On an IS1 family transposase from Bacteroidota, the surface covered by this binder is mostly helical, mixing hydrophobic and charged side chains, with a loop near the C-terminus alongside. The binder is a nanobody (VHH) of 122 residues. Every structure and binding outcome here comes from computation, not from experiment.

Target sequence: MKSVDSVKNCSLCNGKVVKYGFSKAKKQRFKCKNCSKTQVQNYQYSAYLKETNAKIIVFVKEGLGIRSISRILKISTNTLLKRIIKISNCIVEPELENQKTYEVDELCTFVNQKNKRIWVVYAFERESKKIVSFNVGSRSNLTLKPVIKRLLNVNPLAIFTDKLKNYRSMITKKLHKTNRFGTNHIERFNLTLRTHIKRLNRKTICFSKSEVFLVAILRIYFWTTLPFFY

Starting nanobody: QVQLQESGGGLVQPGGSLRLSCAASGYTSDLYMDNWVRQAPGEGREWVSGIFNEDGSIYYADSVKGRFTIARDNVKNTLYLLMDSLKSDDTAVYYCARYDPYSDGFHLRSYWGQGTQVTVSS

Residues are numbered sequentially along each chain, not by an antibody scheme. Each mutant is made from the best design so far, called the reference, and compared with it.

Would swapping tyrosine 102 to phenylalanine, in CDR3, make the nanobody a better or worse binder?

Result: Worse, by prediction. The tyrosine only grazes the target's Asn14 and Lys50. With its hydroxyl removed, the binder cannot be placed reliably, so contacts offer no explanation.

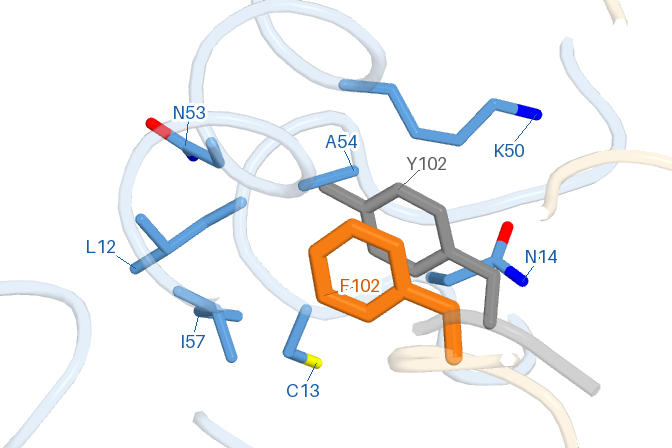
Tyrosine 102 to phenylalanine, with the old side chain gray, the new one orange, and target residues including Asn14 and Lys50 blue. Each close-up shows one of several predicted models, with close polar atoms joined by dashes; a bond that most other predictions lack is treated as absent in the text.

What does swapping phenylalanine 106 to glycine, also in CDR3, do to binding?

Result: It impairs predicted binding. The ring rests against the target's Cys13, Ile87 and Ile91. The mutant's pose is uncertain, but losing the side chain presumably leaves this hydrophobic patch uncovered.

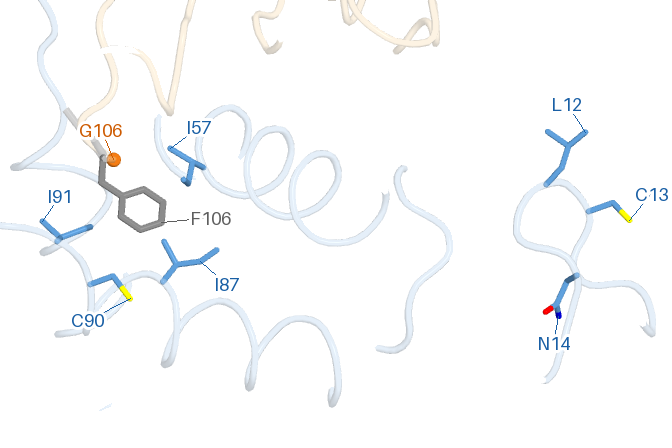
Phenylalanine 106 to glycine, near the target's Cys13, Ile87 and Ile91.

Which way does binding move with phenylalanine 106 to proline?

Result: Downward, as modelled. No dependable pose shows what replaces the ring's contacts. Proline is nonpolar, but it may be too short to reach the patch, or may constrain the loop awkwardly.

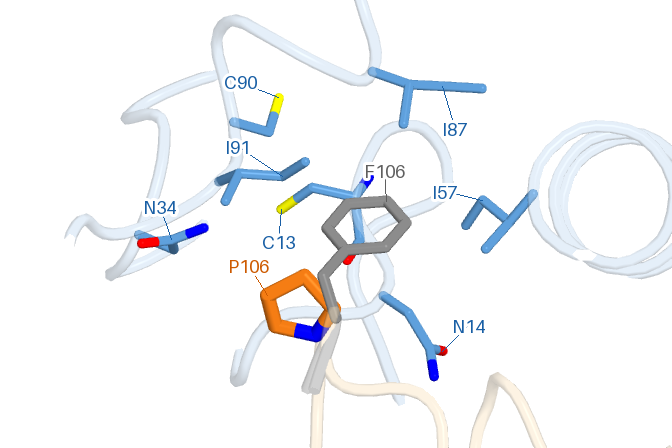
Phenylalanine 106 to proline, with the target's Ile87, Cys90 and Ile91.

How does the phenylalanine 106 to asparagine mutant fare against the reference?

Result: It is predicted to fare worse, and the starting design remains the reference. Its placement is again unclear, though a polar amide is plausibly a poor partner for the target isoleucines that the ring touches.

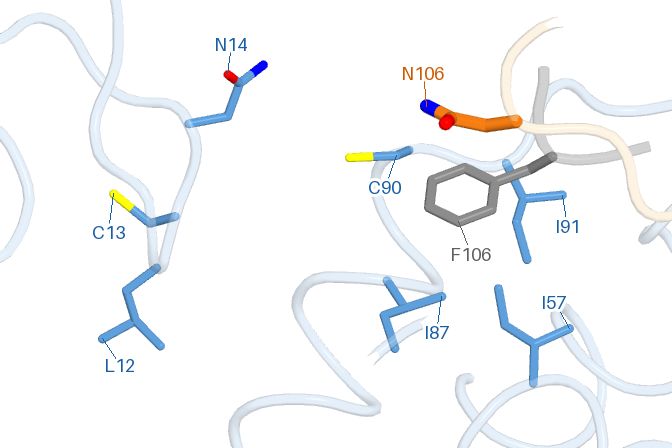
Phenylalanine 106 to asparagine, beside the target's Ile57, Ile87 and Ile91.

What is the consequence of swapping tyrosine 102 to valine?

Result: Greatly enhanced predicted binding, and this mutant becomes the reference. The tyrosine's glancing contacts with the target's Asn14 and Lys50 disappear, and valine finds no lasting partner. Elsewhere, the binder's His107 settles against the target's Thr224. The benefit may be indirect, with a small, branched side chain letting CDR3 sit differently.

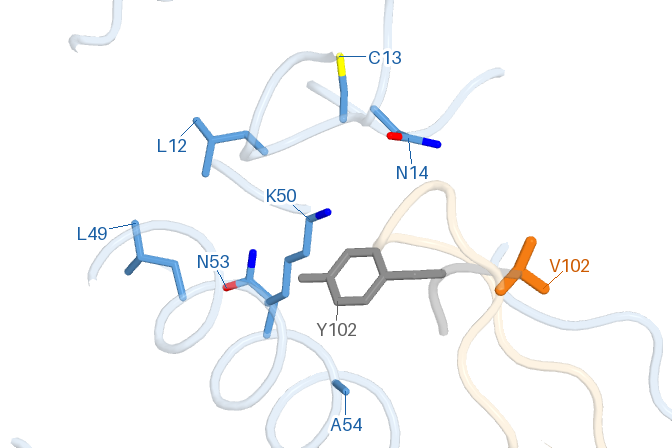
Tyrosine 102 to valine, near the target's Asn14, Lys50 and Ala54.

How does glutamate 54 to glycine, in CDR2, affect recognition of the target?

Result: Predicted recognition improves, and the swap is carried forward. The glutamate sits close to the target's Glu51, negative beside negative, whereas glycine merely brushes it. Relief of that repulsion is the likely benefit. The binder's Gly44 also gains a backbone hydrogen bond to the target's Thr195.

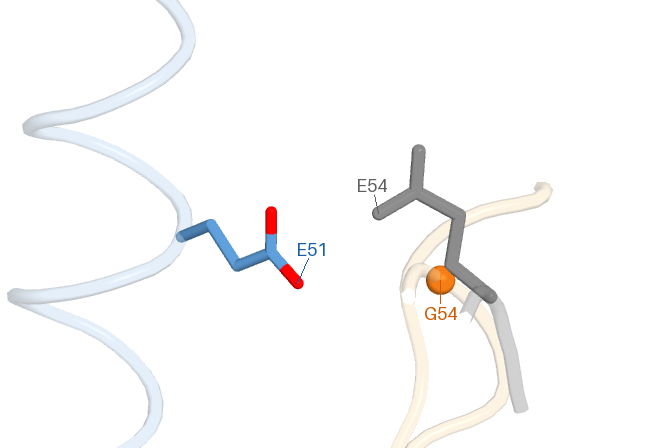
Glutamate 54 to glycine, beside the target's Glu51.

Would swapping valine 102 back to tyrosine make this reference better or worse?

Result: Worse in the prediction, so valine stays. Valine here just skims the target's Lys50. Tyrosine lies against the target's Cys13, Asn14, Lys50 and Ala54 and hydrogen-bonds to the Lys50 backbone, while the binder's Phe52, Pro101 and Leu108 gain contacts too. However, the binder's His107 loses the target's Thr224. This suggests that the seating of CDR3 matters more than added contact.

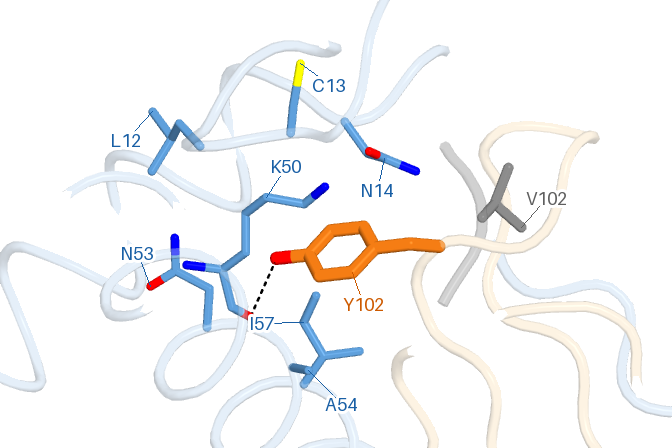
Valine 102 to tyrosine, with the old binder laid onto the new pose, near the target's Cys13, Asn14, Lys50 and Ala54.

What does serine 103 to aspartate, in CDR3, do to binding?

Result: It leaves predicted binding about unchanged, and serine is retained. A faint contact with the target's Lys50 becomes a salt bridge. The cost of drawing charged groups away from water may offset their attraction.

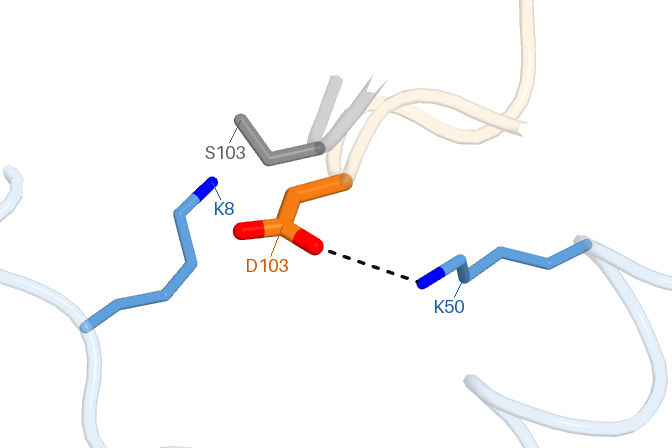
Serine 103 to aspartate, with the target's Lys8 and Lys50.

In which direction does tyrosine 99 to isoleucine, in CDR3, move binding?

Result: Sharply downward, as computed. Tyrosine leans on the target's Val58 and Glu62 and hydrogen-bonds to the latter. Isoleucine keeps only Val58, so losing Glu62 is a likely cause. Elsewhere, the binder's Gly44 loses its bond to the target's Thr195, while the binder's Pro101 picks up the target's Ala54.

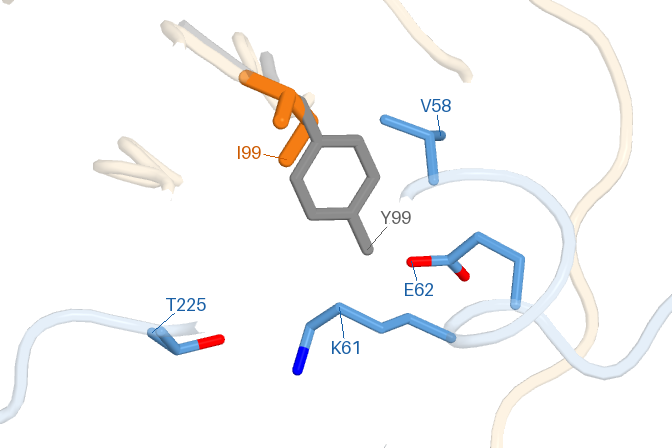
Tyrosine 99 to isoleucine, among the target's Val58, Lys61, Glu62 and Thr225.

How does phenylalanine 52 to leucine, in CDR2, compare with the reference?

Result: It fares about equally in the prediction and is not kept. The ring sits against the target's Lys55, and leucine touches both Lys55 and Glu51. Either hydrophobic side chain seems adequate here.

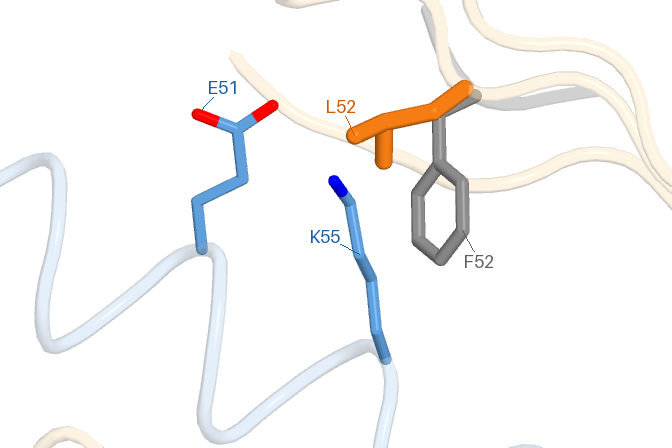
Phenylalanine 52 to leucine, next to the target's Glu51 and Lys55.

What follows for binding from swapping phenylalanine 106 to isoleucine?

Result: Enhanced predicted binding, making this the new reference. Before the swap, the ring contacts the target's Asn14, Ile87 and Cys90. Isoleucine retains Ile87 and Cys90, and the bond from the binder's Gly44 to the target's Thr195 is lost. Contacts alone do not explain the gain. A branched hydrocarbon may fit the patch more snugly than a ring, while supplying nonpolar bulk that glycine, proline and asparagine cannot match.

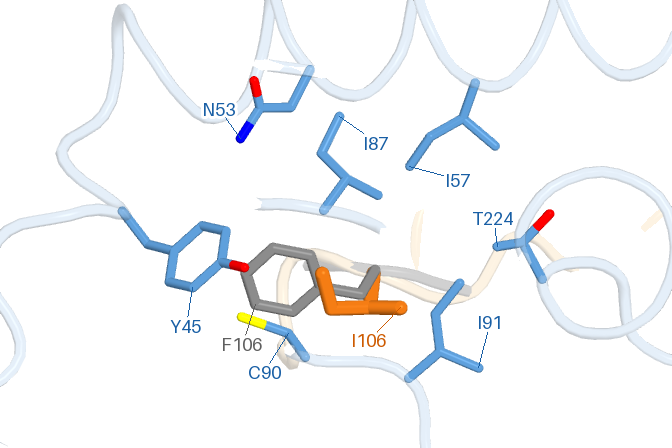
Phenylalanine 106 to isoleucine, near the target's Ile57, Ile87, Cys90 and Ile91.

Would swapping tyrosine 99 to phenylalanine leave the nanobody worse at gripping the target, or better?

Result: Far worse, by prediction. Tyrosine touches the target's Val58, Glu62 and Thr225, with a hydrogen bond to Glu62. Phenylalanine holds on to Val58 alone, and the backbone bond between the binder's Ser110 and the target's Leu226 also goes. Since the swap removes only the hydroxyl, that group looks central, consistent with the isoleucine mutant at this position.

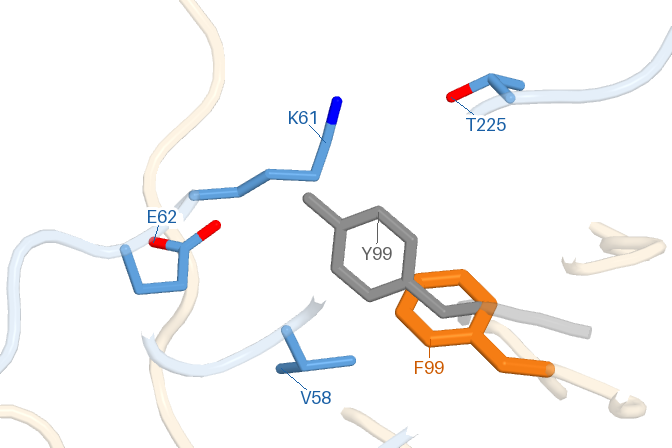
Tyrosine 99 to phenylalanine, with the target's Val58, Glu62 and Thr225.

What does histidine 107 to asparagine, in CDR3, do to binding?

Result: It severely impairs modelled binding. Histidine hydrogen-bonds to the backbone of the target's Trp223 and nestles against Thr224 and Leu226. Asparagine hardly reaches Trp223, Thr224 and Thr225, suggesting that a smaller polar group cannot stand in for the ring. The binder also loses Arg45's backbone bond to target Thr192 and Tyr99's contact with target Thr225.

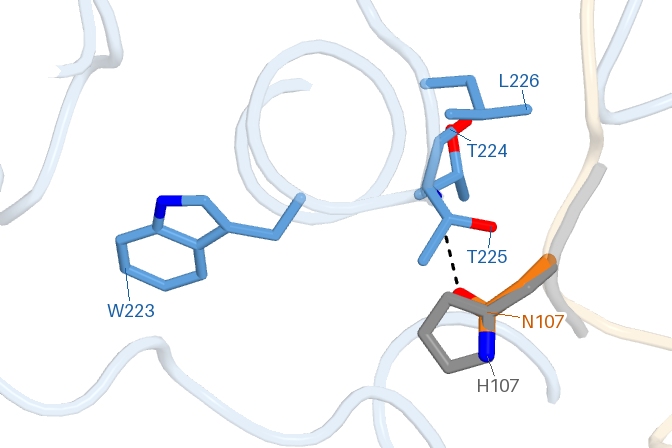
Histidine 107 to asparagine, along the target's Trp223, Thr224, Thr225 and Leu226.

Where does binding go with tyrosine 59 to leucine, in CDR2?

Result: Downward in the prediction, so tyrosine stays. It hydrogen-bonds to the target's Lys55 and lies against Lys55, Phe59, Ile72 and Leu73. Leucine keeps only Phe59 and Ile72, and the binder's Trp47 loses touch with the target's Phe59. This mixed patch appears to reward both tyrosine's reach and its polar tip.

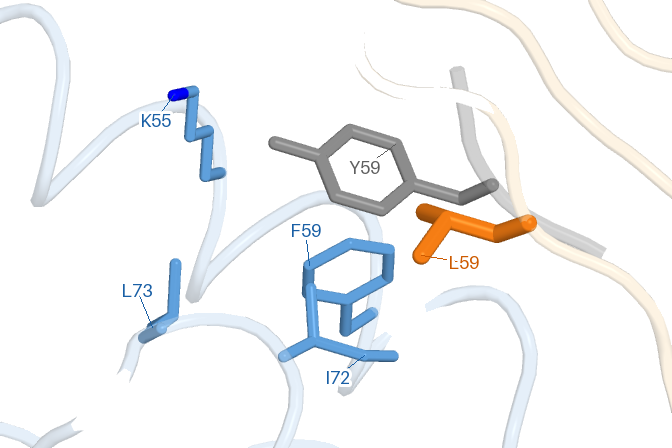
Tyrosine 59 to leucine, among the target's Lys55, Phe59, Ile72 and Leu73.

The best design overall combines glutamate 54 to glycine, tyrosine 102 to valine and phenylalanine 106 to isoleucine. It is predicted to bind far better than the start, with moderate confidence in the modelled interface.

Final nanobody: QVQLQESGGGLVQPGGSLRLSCAASGYTSDLYMDNWVRQAPGEGREWVSGIFNGDGSIYYADSVKGRFTIARDNVKNTLYLLMDSLKSDDTAVYYCARYDPVSDGIHLRSYWGQGTQVTVSS

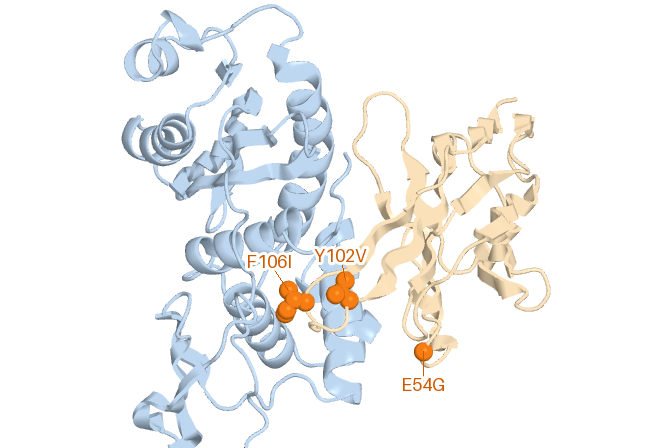
The whole final complex, with the target pale blue, the binder pale orange and the side chains that differ from the start as orange spheres.

So what does this target want from a binder? The predictions favor anchors that combine a ring with a hydrogen bond: Tyr99 facing the target's Val58 and Glu62, His107 along its stretch from Trp223 to Leu226, and Tyr59 beside its Lys55 and neighboring hydrophobic residues. The binder's Trp47 and Leu108 add hydrophobic contact, and its Asp55 and Asp62 form salt bridges, though no mutant tests them.

Around those anchors, the predictions favor isoleucine at binder position 106, against the target's Ile87 and Cys90, and a compact valine at binder position 102. Positions 52 and 103 tolerate the swaps tried. The changes to avoid are trimming the anchors, putting an aromatic ring at 102, making 106 small or polar, and placing a negative charge at 54, next to the target's Glu51.